# Fitting a nanobody to a cytochrome P460 family protein

The site on this target, a cytochrome P460 family protein from Bradyrhizobium, poses a mixed chemical problem. Its strands expose aromatic and aliphatic side chains with glutamates and a lysine close by, so a binder must cover a greasy surface while accommodating charges.

Target sequence: MFVGSPLTPNALNGGKANFPEFHNVYIEPGSYEIYKKTGEFPEGTIFFKELQLTLPAENPDGSRTEASGRGFFPGKLNGADVTVKDSKRYADTGGWGYYNFNHHEPKAPTAELQPKSECAFCHMASAKKDDVWTQFYPLLDK

Starting nanobody: QVQLVESGGGLVQVGGSLRLSCVVSGSLRILILMGWYRQAPGKRREMVADIFLSGLANYAGSVKGRFTISRDNAKKTSYLQMNNVKPEDTGVYYCRLWSLEDYWGQGTQVTVSS

This is the structural model for those sequences.
């Protein structure tokens, strides 16, 4: 189930955004139904994120003009991430395992658990609820 | 225990079509990445296609435009639709599941004949 797609393009961040793509975020539907009812993400919750580049820039701010207006428009896919809740397995990273299938083409055929310094650090420091960026997704913001 | 069972392999003529199925049984509720790999005689096993639970699919260059991977999450099943098959497509086709650990099927033979 799709929950949102933040974008923080390089051109608006001095050429060095931490995440210069659309982040198309999905939650596994069964876990979403439990979260909606209880306010808590159950064990085994899975988030899927696909990374999608913008179409080429036409303006210094990274935007382009299309029939719908001036802005940023989806281009090629550029990787994927999976995040899994398991309080026992991922105790070192706040109960969430972070898996990266590359942030560039080609997508890796498998992923390894990422260290705390790569993904979990930012989530634990700044995410509103249970290390999840619920503040950016109206369907998850309770 | 998790088990992967392939079906749909067999003999197919050059230019023909074949559909492979893989059913996952066992305790896993969520199947993250399902895929198909193949091994031709004298070659290493190679990725053919894979698909995330979201429906995001990836293909080897040699099959792109001819093969289509799909999945039915409710049935815990992946499908490989093989169209316009070539002699190079002959081999044993293995179902794969990556769901934090790797799981493999037993394989199903596909033979392309002229």

Every gain, loss and tie described here, like every structure, is computed rather than measured. Numbering runs sequentially along each chain, without an antibody scheme. All changes are to the binder, and each design is compared with the parent sequence, the best one so far.

## Design 1

What happens when Trp98 in CDR3 changes to Ser?

Result: Predicted affinity is lower. Trp98 rests against target Tyr99, Phe101 and Ala111, whereas the serine variant cannot be placed reliably. A small polar side chain probably cannot replace the broad indole on this aromatic patch.

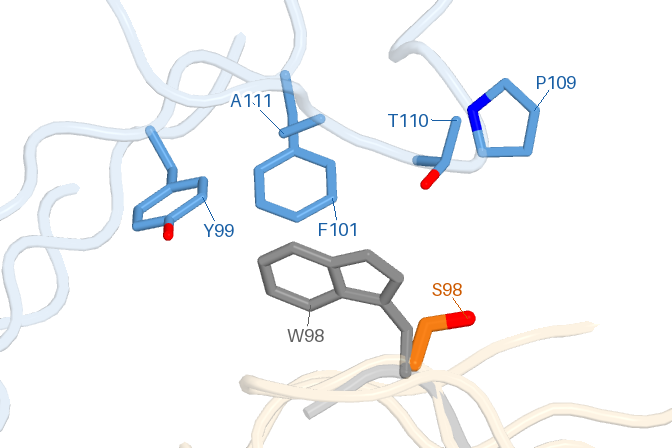
Trp98 (gray) to Ser (orange), overlaid on the parent's pose, with target Tyr99, Phe101 and Ala111 in blue. Here and below, any dashes link polar atoms that lie close in one sampled model; some don't hold up in repeat predictions, and the text doesn't count them.

## Design 2

How does CDR2 respond to Ser54 to Thr with Leu56 to Asn?

Result: The design is far inferior by the score. In the parent sequence both residues meet target Phe48, and Leu56 also reaches target Leu77. Losing leucine's nonpolar surface may matter, but no dependable pose emerges to separate the two effects.

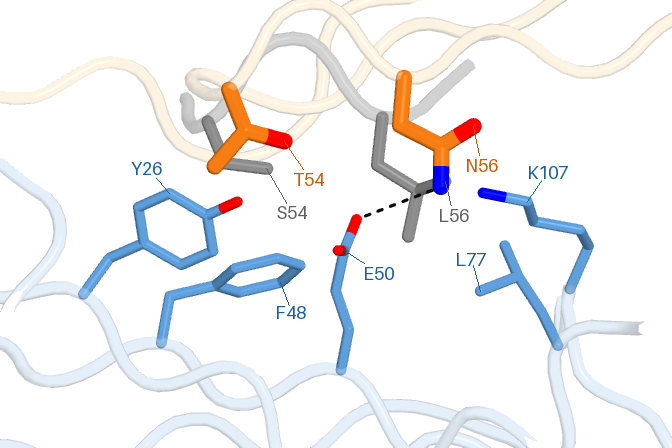
Ser54 to Thr and Leu56 to Asn, with target Phe48, Glu50 and Leu77.

## Design 3

What about Leu33 to Tyr in CDR1 with Leu56 to Lys in CDR2?

Result: Binding is much less likely, by the model. Leu33 lies against target Phe101, and Leu56 against Phe48 and Leu77. The variant's placement is uncertain; added bulk at one hydrophobic contact or charge at the other could be responsible.

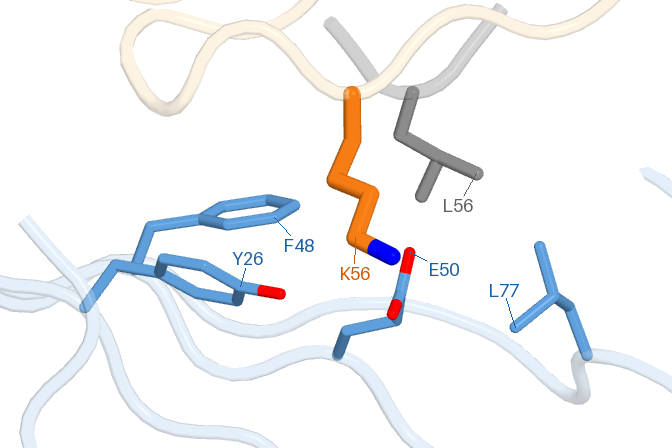
Leu56 to Lys, with target Phe48, Glu50 and Leu77.

## Design 4

What does Arg29 to Tyr do in CDR1?

Result: Predicted affinity is about the same, and the starting sequence remains the parent. Arg29 only grazes target Glu43 and Gly44, and tyrosine finds no lasting partner, so little seems to be at stake in this pose.

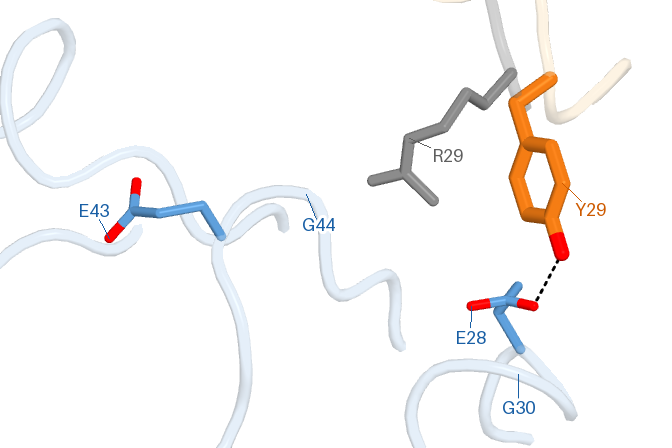
Arg29 to Tyr, with target Glu28, Glu43 and Gly44.

## Design 5

How does Ser54 to Phe fare in CDR2?

Result: It is superior by the score and becomes the parent sequence. Serine touches only target Phe48, while the phenyl ring also reaches Tyr26, Ile27, Glu28 and Ile46. Covering more of this largely nonpolar surface plausibly explains the gain.

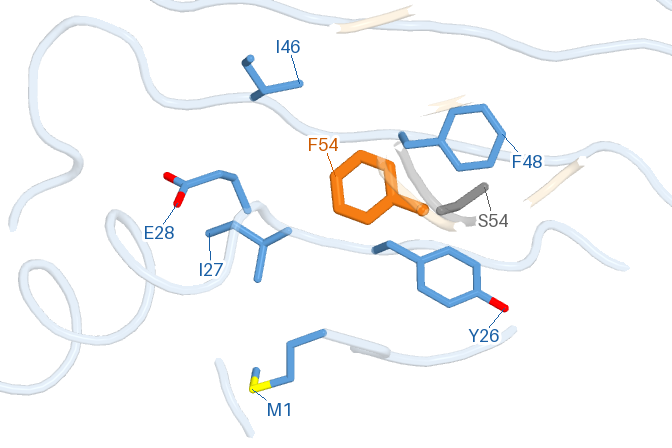
Ser54 to Phe, with target Tyr26, Ile27, Glu28, Ile46 and Phe48.

## Design 6

What follows from Arg96 to Leu in CDR3?

Result: Predicted affinity is much lower. Arg96 hydrogen-bonds to target Thr110 and the backbone of Pro109; leucine has no side-chain donor and merely brushes them. Binder Tyr37 picks up a bond to that backbone, but binder Phe52 and Asn58 lose target Lys107. The arginine appears to hold this target loop in a favorable fit.

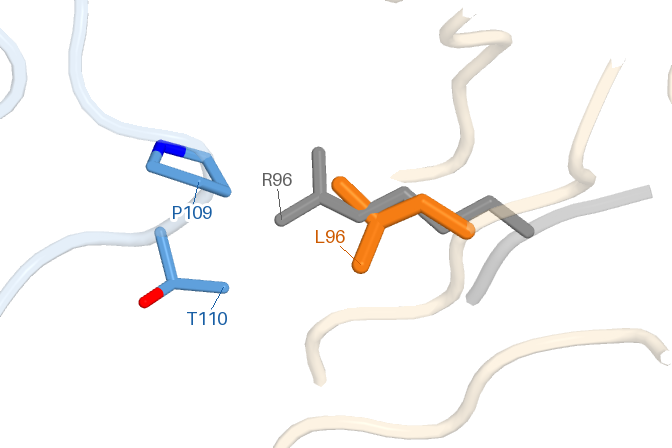
Arg96 to Leu, with target Pro109 and Thr110.

## Design 7

What if CDR2 takes both Asp50 to Phe and Phe54 to Trp?

Result: By the model, this design is far less likely to bind. Binder Asp50's salt bridge to target Lys107 gives way to phenyl packing against Pro109. Trp54 meets target Phe48 and Ala80 but gives up Tyr26, Ile27, Glu28 and Ile46. Either the missing charge pair or the displaced ring could be costly.

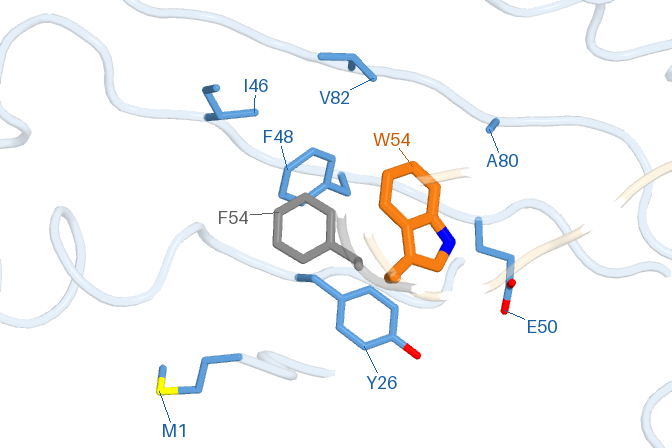
Phe54 to Trp, with target Tyr26, Ile46, Phe48 and Ala80.

## Design 8

What comes of Phe54 to Thr with Asn58 to Asp, both in CDR2?

Result: Predicted affinity is higher, and both changes enter the parent sequence. Thr54 gives up some of the ring's reach but keeps target Tyr26 and Phe48 and adds a hydrogen bond to Glu50. Asp58 touches target Lys107 less than Asn58 does, though opposite charges can attract across a gap. Binder Arg29 also gains hydrogen bonds to target Ser31 and the Gly44 backbone. These polar gains may outweigh lost packing, but neither change is tested alone here.

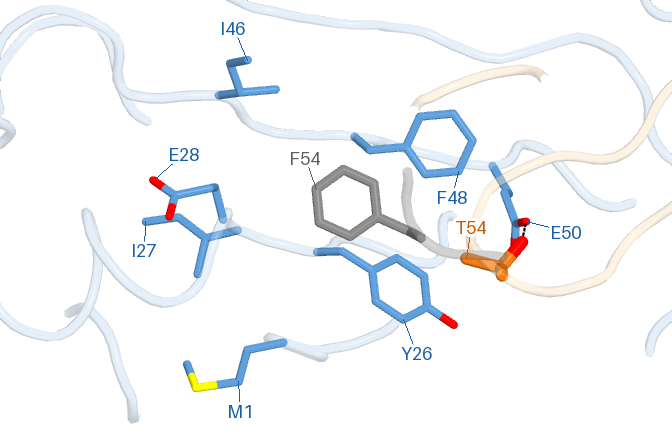
Phe54 to Thr, with target Tyr26, Phe48 and Glu50.

## Design 9

How do Asp50 to Met in CDR2 and Trp98 to Ile in CDR3 perform?

Result: The pair is far inferior by the score. Methionine cannot replace the salt bridge to target Lys107, and isoleucine is smaller than the indole spanning target Val82, Tyr99, Phe101 and Ala111. Both losses may contribute, though the model settles on no clear arrangement.

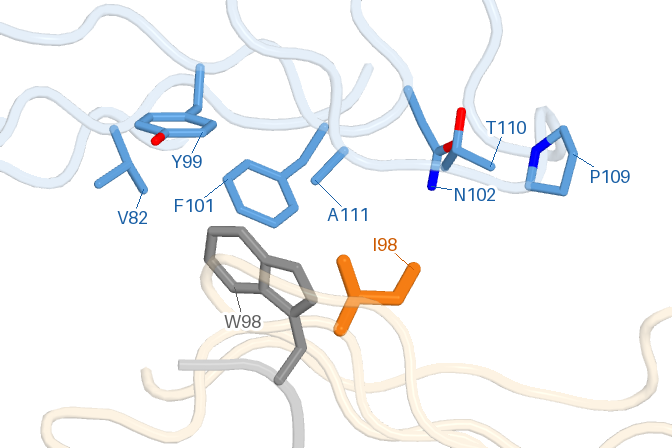
Trp98 to Ile, with target Val82, Tyr99, Phe101 and Ala111.

## Design 10

What is the effect of Arg29 to His in CDR1 plus Phe52 to Trp in CDR2?

Result: Predicted affinity falls sharply. In this parent sequence, Arg29 forms a salt bridge with target Glu28 and bonds to Ser31 and Gly44; histidine holds none of them. Trp52 keeps target Phe48, Ala80, Phe101 and Lys107 but loses Leu77. Binder Ile32, Leu33 and Leu53 also lose packing, suggesting that the larger ring disturbs its neighbors.

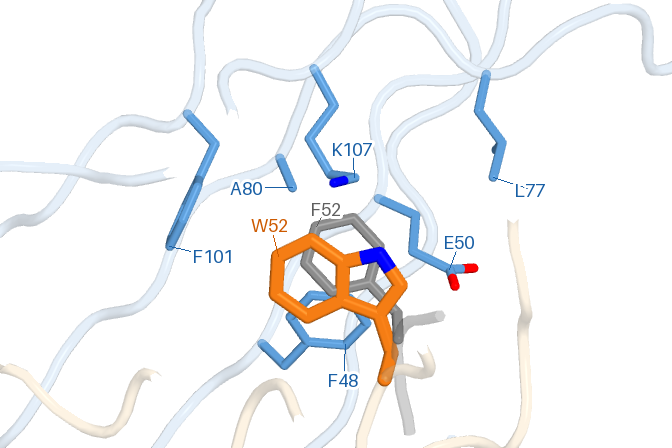
Phe52 to Trp, with target Phe48, Leu77, Ala80, Phe101 and Lys107.

## Design 11

Where do Leu56 to Asn and Asp58 to Leu in CDR2 lead?

Result: The model makes binding much less likely. The changes remove the leucine lying against target Glu50 and Leu77 and the negative charge near target Lys107. Without a trustworthy pose, the cause stays open.

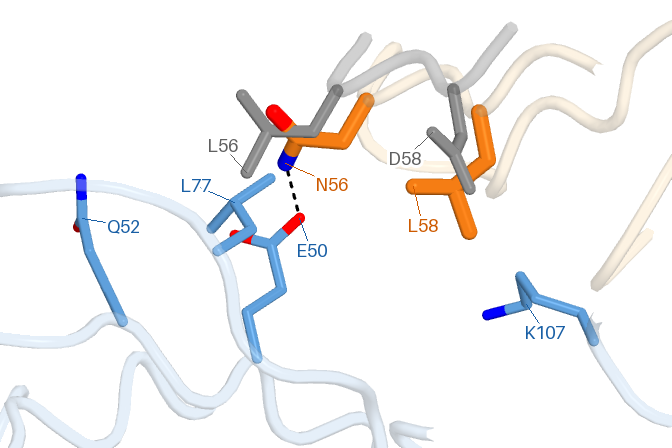
Leu56 to Asn and Asp58 to Leu, with target Glu50, Leu77 and Lys107.

## Design 12

What about Thr54 to Ser together with Leu56 to Arg in CDR2?

Result: By the score, the design is far inferior. Arg56 keeps leucine's partners and adds a salt bridge to target Glu50 and a hydrogen bond to the Gly79 backbone. However, Ser54 loses target Tyr26 and Glu50, retaining only Phe48, and binder Arg29 loses its polar bonds. The new charge pair apparently cannot repay those losses.

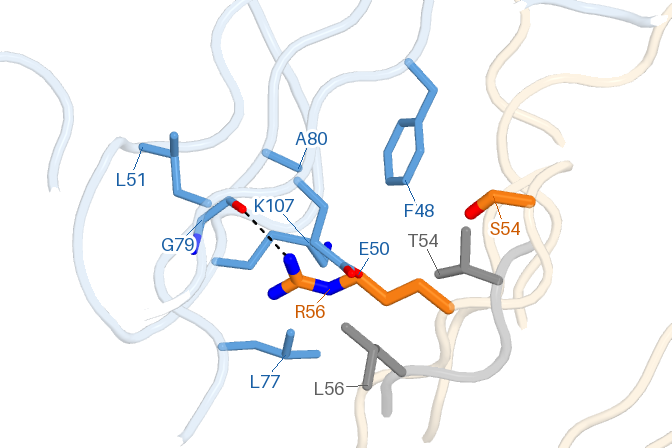
Thr54 to Ser and Leu56 to Arg, with target Phe48, Glu50, Leu77 and Gly79.

## Design 13

What happens with Phe52 to Trp in CDR2 and Trp98 to Phe in CDR3?

Result: Predicted affinity is far lower. Both original rings touch target Phe101, with Phe52 extending to Phe48 and Trp98 to Tyr99. The variant has no convincing pose, which suggests that ring size and shape matter beyond aromatic character.

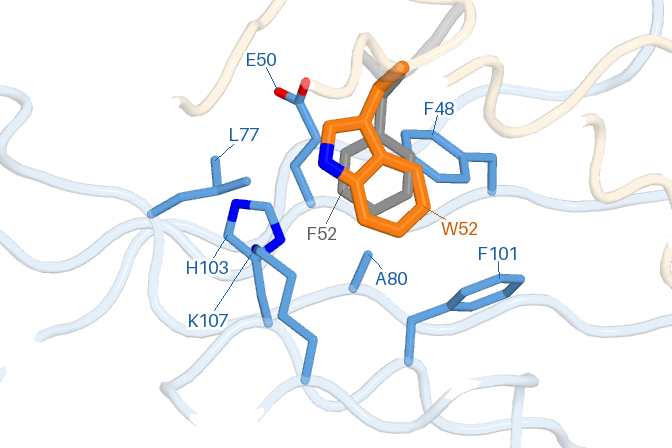
Phe52 to Trp, with target Phe48, Ala80 and Phe101.

## Design 14

How does Ile30 to Leu in CDR1 combine with Leu56 to Asn in CDR2?

Result: The design is more likely to bind, by the model, and both changes are carried forward. Leu30 keeps target Glu28 and adds Ile46. Asn56 stays against target Leu77 and turns simple contact with Glu50 into a hydrogen bond. Asn56 also appears in designs 2 and 11, which lack Leu30 and Asp58, so its value seems to depend on context.

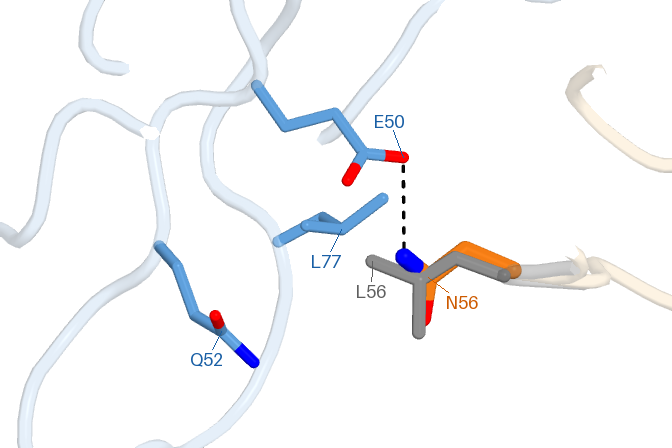
Leu56 to Asn, with target Glu50, Gln52 and Leu77.

## Design 15

What does Asp58 to Asn in CDR2 do on its own?

Result: Predicted affinity is much lower. Asp58 only skims target Lys107, yet its neutral counterpart leaves the pose unresolved, so direct contacts do not explain the drop. Longer-range attraction may be involved. Asn58 is tolerated earlier alongside Leu56, but every design with Asn56 and no Asp58 fares poorly.

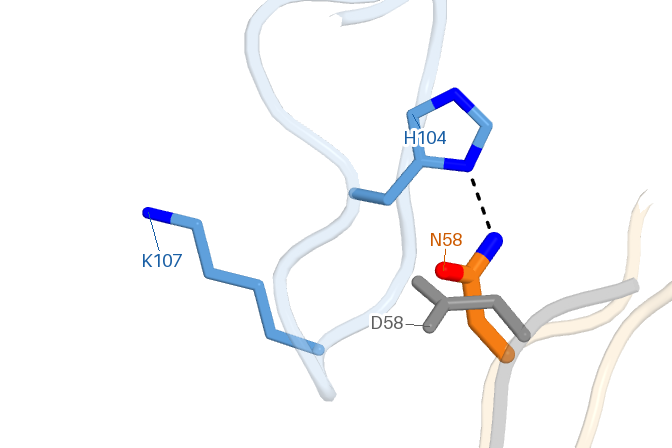
Asp58 to Asn, with target His104 and Lys107.

## Design 16

What follows from Ile32 to Tyr in CDR1 with Asn56 to Gly in CDR2?

Result: This design is far inferior by the score. Ile32 sits against target Phe48 and Val82, where tyrosine may be too bulky, and glycine has no side chain to offer target Glu50 or Leu77. The variant's pose is too uncertain to check either idea.

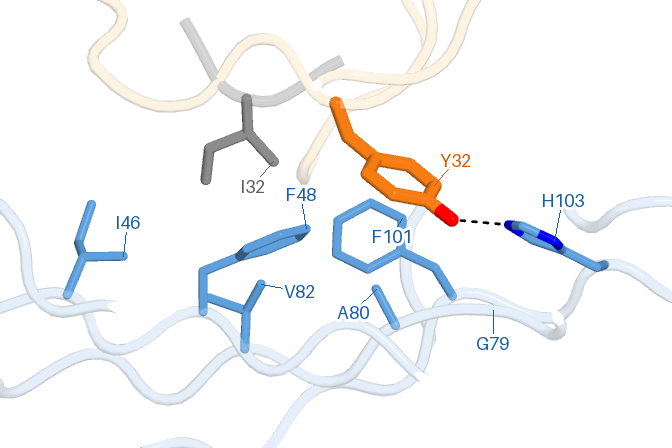
Ile32 to Tyr, with target Ile46, Phe48 and Val82.

## What does this target want from a binder?

Design 14 is the best overall, carrying Ile30 to Leu, Ser54 to Thr, Leu56 to Asn and Asn58 to Asp. Its predicted affinity is far higher than the starting nanobody's, and its interface is modelled with confidence.

Final sequence: QVQLVESGGGLVQVGGSLRLSCVVSGSLRLLILMGWYRQAPGKRREMVADIFLTGNADYAGSVKGRFTISRDNAKKTSYLQMNNVKPEDTGVYYCRLWSLEDYWGQGTQVTVSS

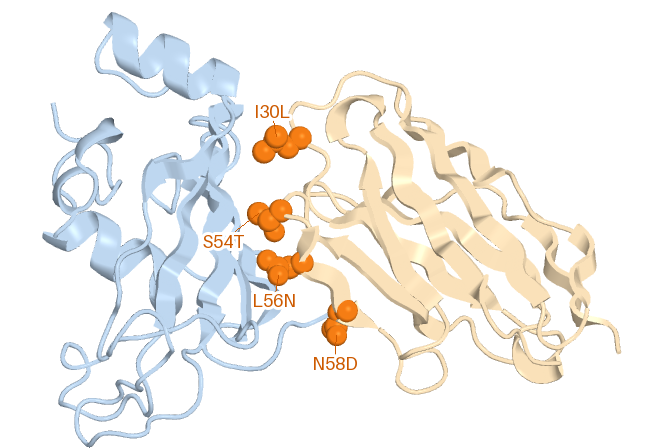
The final complex, with the target pale blue, the binder pale orange and side chains that differ from the start as orange spheres.

The predictions favor a closely fitted hydrophobic center. Binder Phe52 spans target Phe48 and Phe101, and binder Trp98 covers target Tyr99 and Phe101. Aliphatic side chains at binder positions 30, 32, 33, 53 and 100 fill in around them.

At the margins, they favor matched polar partners. Binder Asp50 pairs with target Lys107, with Asp58 as a second acid nearby, and binder Arg96 bonds to target Pro109 and Thr110. Binder Thr54 and Asn56 both bond to target Glu50, a combination favored only with Asp58 present. Binder Arg29, replaceable at first, engages target Glu28 and Ser31 in the final pose.

The clearest things to avoid, each isolated by a single change, are serine at binder position 98, leucine at 96 and neutralizing Asp58 in the final sequence. Paired changes also argue, less directly, against removing Asp50, placing tryptophan at 52 or 54, and putting a positive charge at 56.